Shaping a minibinder for a haloacid dehalogenase-like hydrolase

How can a small helical protein grip a surface that mixes aromatic and aliphatic side chains with polar groups and exposed backbone? Nonpolar patches favor close covering, while polar atoms need hydrogen-bond partners to replace the water they lose. This is the problem posed by a site of helices and loops on a haloacid dehalogenase-like hydrolase from Eubacteriales.

Target sequence: MKGIIFNLNNNIKTIDGYNFIINMLKNLNIPWIELKNDSIYDFYETPIDIENCIFISDSQENLNLAQNLNIKYAIKLNTDKNNSKDKHDIKNLYDLYNKYFNTLFLN

Starting minibinder, 69 residues: SREELAATERMAGGSRADKERAVEILAVMLRGYLKALADPKIGPEDVADTRDMYLSARRIRKETVAALQ

The two are predicted to dock like this:
Amino acid sequence: MKGIIFNLNNNIKTIDGYNFIINMLKNLNIPWIELKNDSIYDFYETPIDIENCIFISDSQENLNLAQNLNIKYAIKLNTDKNNSKDKHDIKNLYDLYNKYFNTLFLN
Amino acid sequence: SREELAATERMAGGSRADKERAVEILAVMLRGYLKALADPKIGPEDVADTRDMYLSARRIRKETVAALQ
Repeated sequence: MKGIIFNLNNNIKTIDGYNFIINMLKNLNIPWIELKNDSIYDFYETPIDIENCIFISDSQENLNLAQNLNIKYAIKLNTDKNNSKDKHDIKNLYDLYNKYFNTLFLN
Repeated sequence: SREELAATERMAGGSRADKERAVEILAVMLRGYLKALADPKIGPEDVADTRDMYLSARRIRKETVAALQ
């Protein structure tokens, strides 16, 4: 099943662009879940298939886990404006749309 | 190990009690595979092997849970 996993330290609702991205995911019928750091080892219970998963995290350790699971898109959310070192990182959820929109909908 | 996974897969094909036990064992294995894959010291050959075991165990657990319904 295609979908997005948000593994974030902060509540996703506090991240700029939350309402925008969630309304778009609803309109496109794209499932999403939050997976807390305390529950990262419960990843095996998620209904989202790793072959079609987009994994968004602010934890480098959990991004490394996602890469080792062969998750196609392991994307770092870095909200610190002073520490933007990688063009593939997203800074907020508008940025998720702008950088990865075609990826989300082209498979 | 792959031997342990194979034994647990055989258990998952057994009685209802065996299936219930297999689901418990697979959950322990799956958390262990995830912890290993999260370890920054894991080597690339071990990544591929552990990921393959994770995918197999996850499939078996999912199928066994469905069979218990």

All structures and outcomes here are computed, so each verdict describes the quality of a predicted interface, untested by experiment. Each design is made from the baseline, the best version so far, and compared with it. Swaps are always in the binder, and target residues are marked as such.

Problem: What happens when the starting design takes L30M and R58F?

Solution: The result is a large predicted loss. In the baseline, L30 rests against target Y44, and R58 hydrogen-bonds to the backbone of target Y44 and T46. Phenylalanine's side chain cannot make those bonds, but the variant has no reliable placement, and neither swap can be blamed alone.

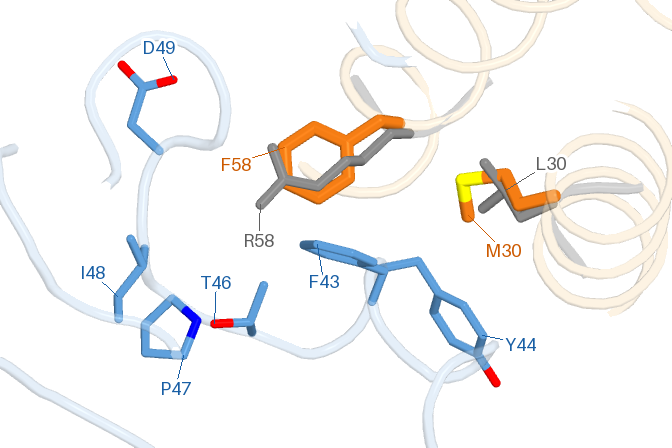
R58F and L30M near target Y44 and T46, with old side chains gray, new ones orange and target residues blue. The close-ups each come from a single predicted structure, whose polar contacts are dashed; a bond that most other predictions lack is treated as absent in the text.

Problem: How do K35F, A38G and A67K fare?

Solution: They bring a large predicted loss. Beforehand, K35 lies against target Y41 and A38 against target L65, while A67 has no lasting contact. The variant cannot be positioned with confidence, so its contacts offer no explanation.

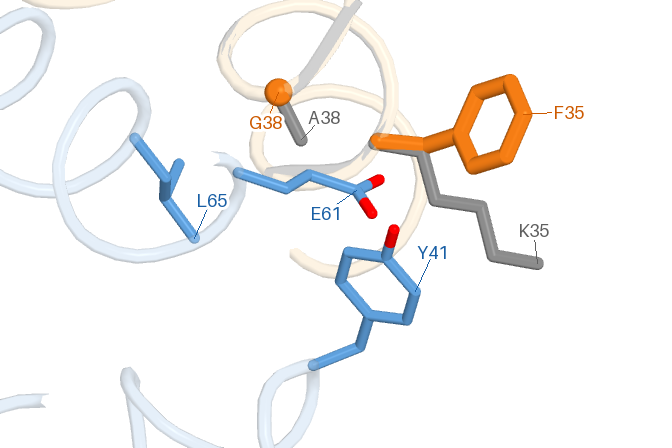
A38G and K35F, overlaid on the baseline pose, near target Y41 and L65.

Problem: What follows from K35N, L37Y and R51T?

Solution: A large predicted loss follows, with no dependable pose. K35 normally touches target Y41, while L37 and R51 both hydrogen-bond with target N68 and contact target L69. A bulky tyrosine and a short threonine may fit that patch poorly.

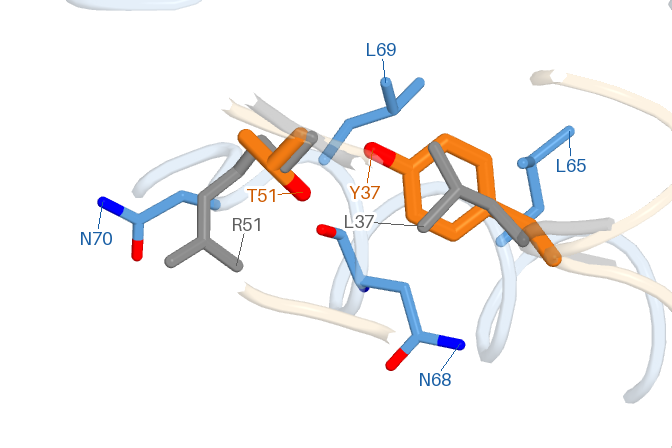
L37Y and R51T, overlaid on the baseline pose, near target N68 and L69.

Problem: What is the effect of V47F with R51K?

Solution: The predicted loss is large. V47 sits against target N68, whose backbone accepts a hydrogen bond from R51. Lysine keeps the charge but lacks arginine's broad, flat tip, and phenylalanine needs extra room. Either could explain why the modelled complex becomes uncertain.

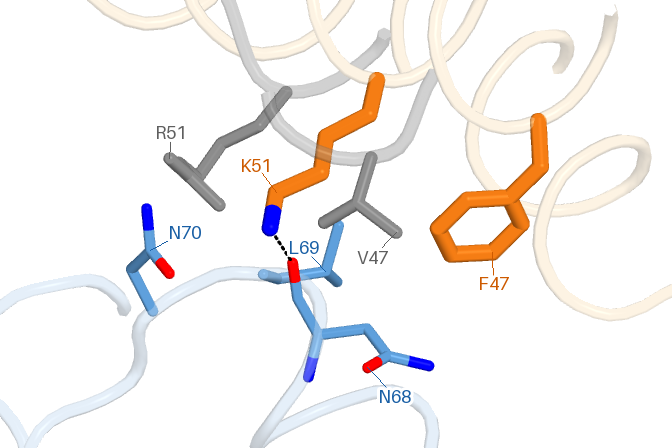
R51K and V47F beside target N68, L69 and N70.

Problem: How does a design with L34I, K35Q and L37F compare?

Solution: It shows a large predicted loss and no trustworthy pose. L34 nestles among target Y41, F43 and L69, with K35 also on target Y41 and L37 on target N68 and L69. Both leucine replacements stay nonpolar, so shape may matter, although K35Q could contribute.

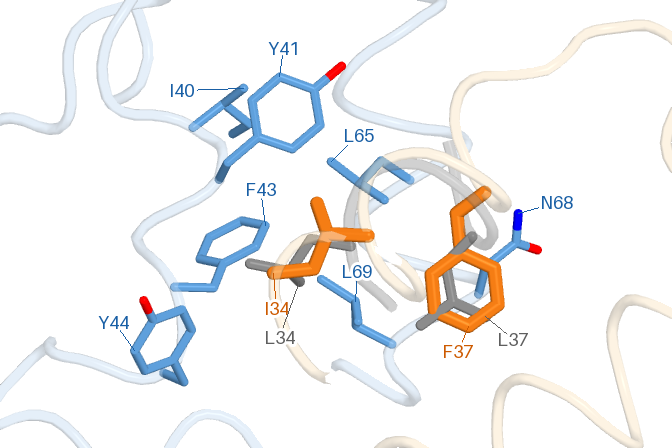
L34I and L37F near target Y41, F43, N68 and L69.

Problem: What do L30M and L34Y do together?

Solution: They cause a large predicted loss. The original leucines cover target Y44 and the patch around target F43, and the variant finds no convincing fit. Tyrosine may be too large at position 34, but L30M has now appeared in two losing designs.

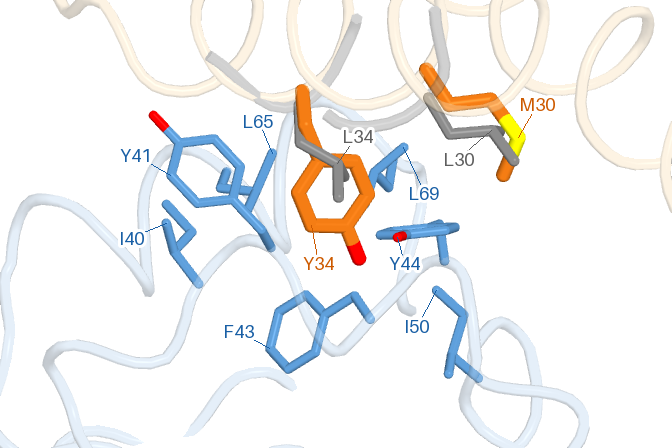
L34Y and L30M near target Y41, F43 and Y44.

Problem: Where do K35A, L55Y and K62R leave the design?

Solution: The prediction is essentially unchanged, and the starting design remains the baseline. A35 still touches target Y41. Y55 keeps leucine's contact with target I50, adds target E51 and L69, and hydrogen-bonds to the latter's backbone. R62 now grazes target T46 and I48, and Y54 reaches target I50. The contacts do not explain why these additions yield no net benefit.

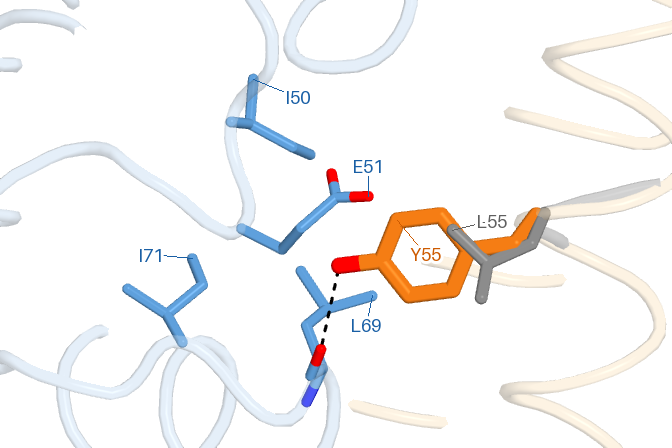
L55Y beside target I50, E51 and L69.

Problem: What comes of pairing A38G with R58E?

Solution: This is a predicted gain, and both swaps enter the baseline. Where A38 leaned on target L65, G38 only brushes target E61 and L65. E58 gives up arginine's bonds to the backbone of target Y44 and T46 and scarcely reaches the former. Meanwhile, Y54 gains a hydrogen bond to the backbone of target Y44. That bond may compensate, but the thinner contacts at the swapped positions do not explain the gain.

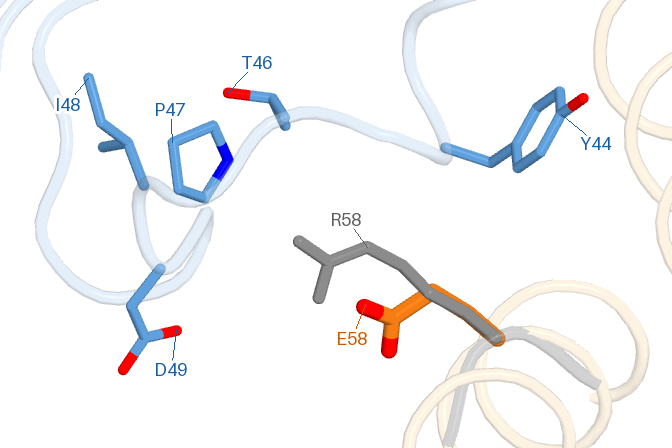
R58E beside target Y44, T46 and I48.

Problem: How does this baseline respond to L34M, L55M and R61A?

Solution: It suffers a large predicted loss and adopts a different pose. Position 34 leaves target Y41, F43 and L65 for target N107, position 61 trades target Y44 for target Y97, and position 55 loses its faint touch on target I50. The new contacts probably reflect displacement from the original site.

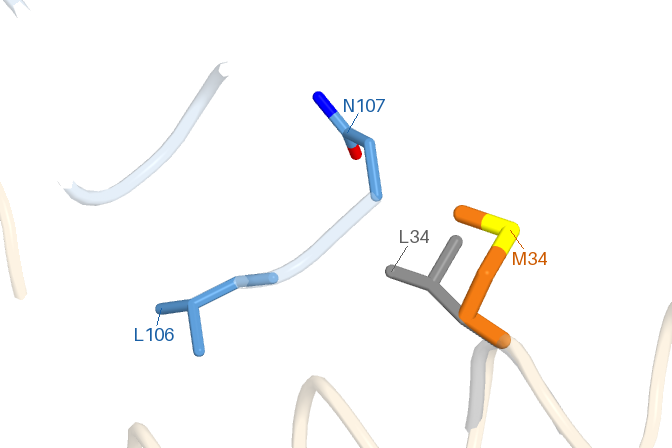
L34M near target L106 and N107, with the two binders superimposed.

Problem: What results from Y54F, L55Y and E58R?

Solution: A predicted gain results, and all three swaps are carried forward. F54 loses tyrosine's hydrogen bond but keeps target Y44 and L69 and adds target I50. Y55 spreads over target I50, E51 and L69, bonding to the backbone of the last. The restored R58 bonds to the backbone of target Y44, T46 and I48 and lies along target Y44 and I50. Removing the hydroxyl at position 54 may free that backbone for arginine, though no swap is tested alone.

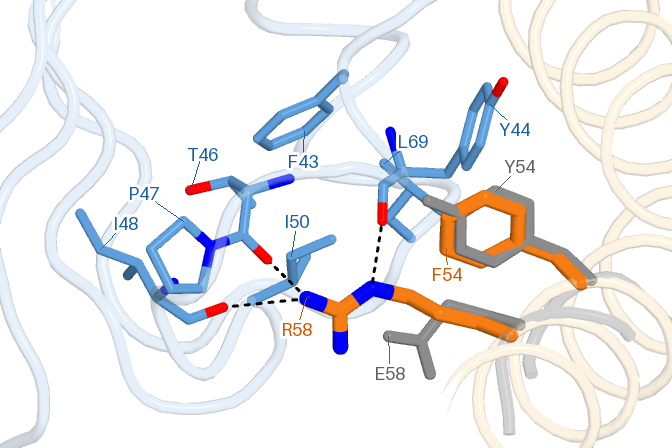
Y54F and E58R near target Y44, T46, I48 and I50.

Problem: What happens with K35F and F54Y?

Solution: There is a large predicted loss, and the binder shifts. F35 meets target F20 and Y97 instead of target Y41, while Y54 moves to target L28 and the backbone of target F105. A27 and R31 stop resting on target Y44, and R58 loses its bond to target I48. Since earlier baselines tolerate Y54, K35F is the likelier cause.

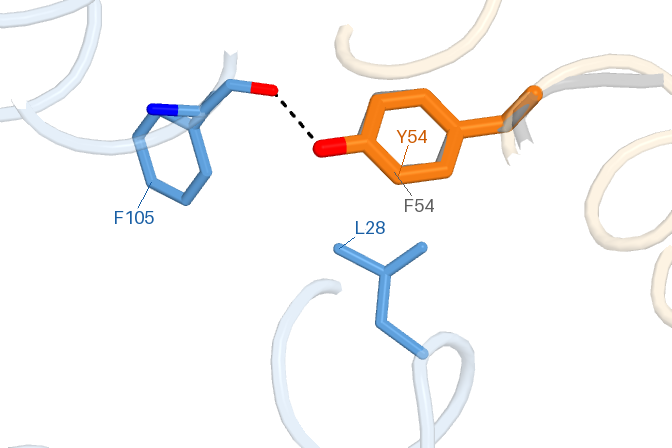
F54Y near target L28 and F105, with the two binders superimposed.

Problem: How do R2F, A27L and V47A affect the design?

Solution: Together they give a large predicted loss and an unresolved placement. R2 has no regular target partner, whereas A27 meets target Y44 and V47 meets target N68. Crowding the former contact or hollowing out the latter are both plausible causes.

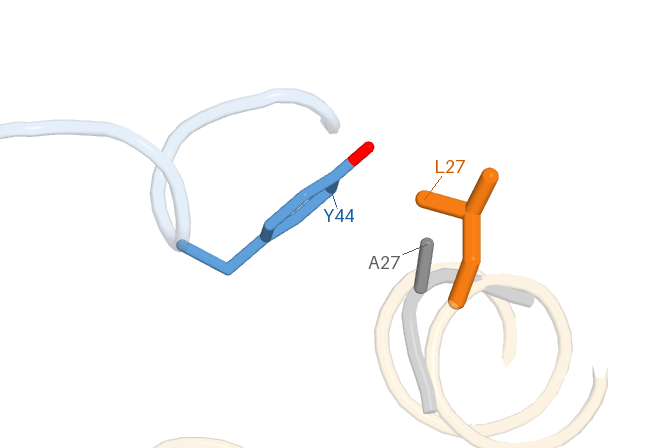
A27L beside target Y44.

Problem: What about L34E with L37R?

Solution: The outcome is a large predicted loss, with no credible pose. In the baseline, L34 contacts target Y41, Y44 and L69, and L37 contacts target N68 and L69. Charged groups are costly to remove from water, which probably makes them poor partners for this largely nonpolar patch.

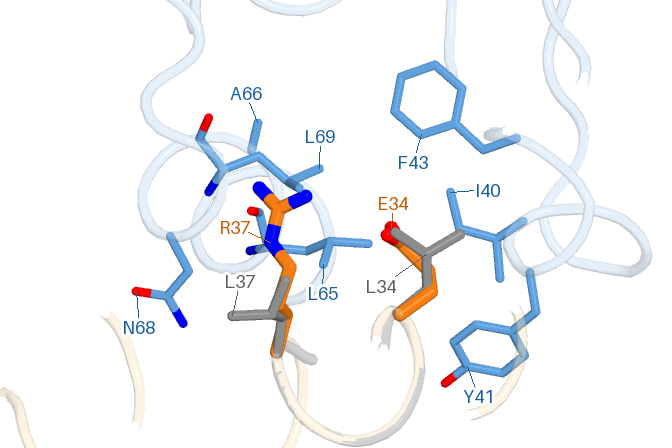
L34E and L37R, overlaid on the baseline pose, near target Y41, N68 and L69.

Problem: What changes with L30A and V47R?

Solution: The design takes a large predicted loss. A30 still touches target Y44 and R47 still touches target N68, so the contacts do not account for it. Alanine may cover the ring less fully, or arginine may be awkward to accommodate.

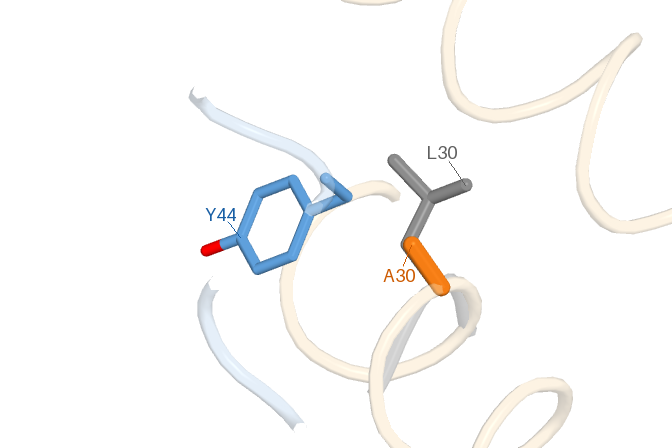
L30A beside target Y44.

Problem: How does the combination of F54A and R61H perform?

Solution: It produces a large predicted loss and cannot be placed reliably. F54 bridges target Y44, I50 and L69, and R61 flanks target Y44. Alanine would probably leave a gap in that bridge, though the shorter histidine may share responsibility.

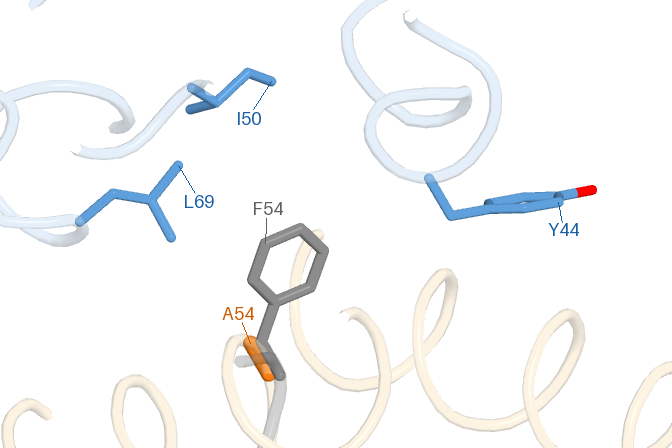
F54A among target Y44, I50 and L69.

Problem: What do L37D and Y55Q bring?

Solution: A large predicted loss comes with an uncertain pose. Both L37 and Y55 help cover target L69, and Y55 also lies against target I50 and E51. Aspartate and glutamine offer much less nonpolar surface, which may leave that region poorly covered.

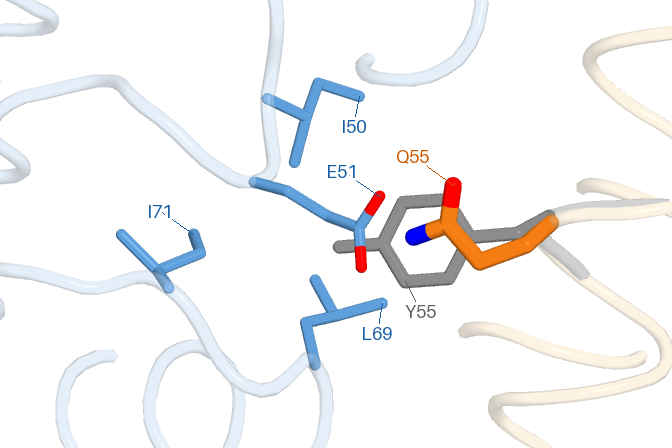
Y55Q, overlaid on the baseline pose, near target I50, E51 and L69.

Problem: Where do R51H and R61Q lead?

Solution: They lead to a large predicted loss without a settled pose. R51 bonds to the backbone of target N68 and runs along target L69 and N70, while R61 rests on target Y44. Both replacements are shorter and mostly uncharged, so reach or charge may be what is missing.

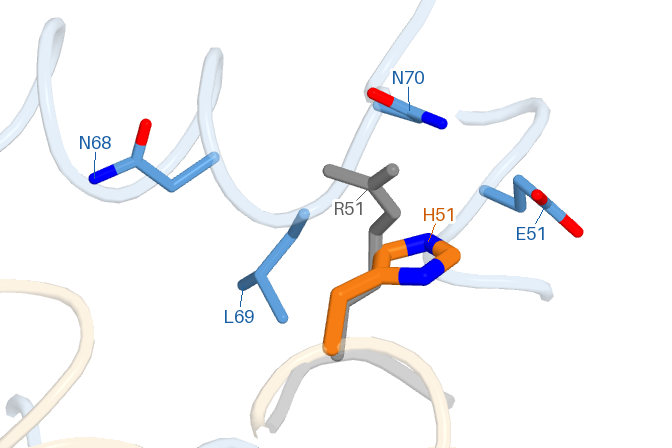
R51H near target N68, L69 and N70.

Problem: How do A27L and L34V compare with the baseline?

Solution: They amount to a large predicted loss, leaving the placement in doubt. A27 and L34 both meet target Y44, and L34 also touches target Y41 and L69. Leucine may crowd position 27, while valine may fall short at position 34.

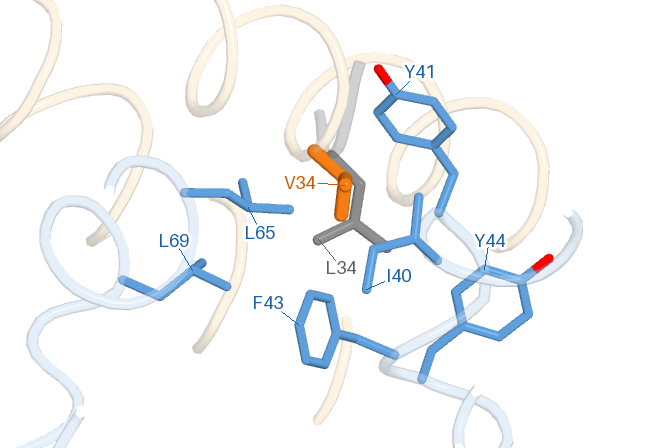
L34V near target Y41, Y44 and L69.

Problem: What is the outcome of R31V with R51N?

Solution: The predicted loss is large, and the binder sits elsewhere. R31 normally lies across target Y41 and Y44, hydrogen-bonding to the latter, while R51 bonds to target N68. V31 instead meets target F101, and N51 bonds to the backbone of target N27. One or both arginines probably help fix the original orientation.

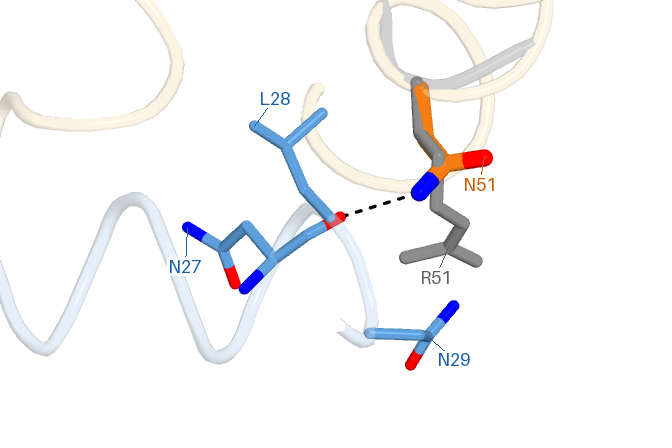
R51N near target N27, L28 and N29, with the two binders superimposed.

The best design overall carries A38G, Y54F and L55Y, with position 58 back at its original arginine. It shows a large predicted gain over the start, and its interface is modelled with confidence.

Final sequence: SREELAATERMAGGSRADKERAVEILAVMLRGYLKALGDPKIGPEDVADTRDMFYSARRIRKETVAALQ

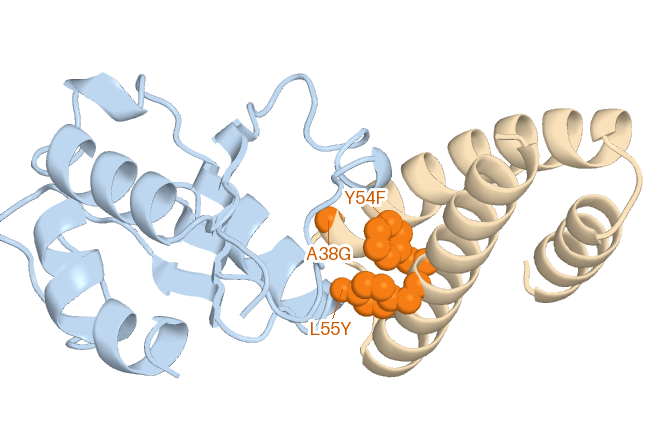
The whole final complex, with the target pale blue, the binder pale orange and side chains that differ from the start as orange spheres.

The predictions favor a binder whose second and third helices cover target Y41, Y44, I50 and L69. That means a small alanine at position 27, leucines at 30, 34 and 37, valine at 47, phenylalanine at 54 and tyrosine at 55. Long arginines complete the interface: R31 bonds to target Y44, R51 to the backbone of target N68, and R58 to the backbone of target Y44, T46 and I48, while R61 flanks target Y44.

There is some latitude, since alanine at 35, glycine at 38 and glutamate at 58 each appear without a predicted loss. The predictions disfavor designs that reshape or charge the central leucines, enlarge position 27, replace V47, put phenylalanine at 35, strip the ring from 54, or shorten the arginines at 31, 51 and 61. Because the swaps come in groups, each preference is an inference, but together they point to closely fitted nonpolar side chains bordered by hydrogen bonds to the target's backbone.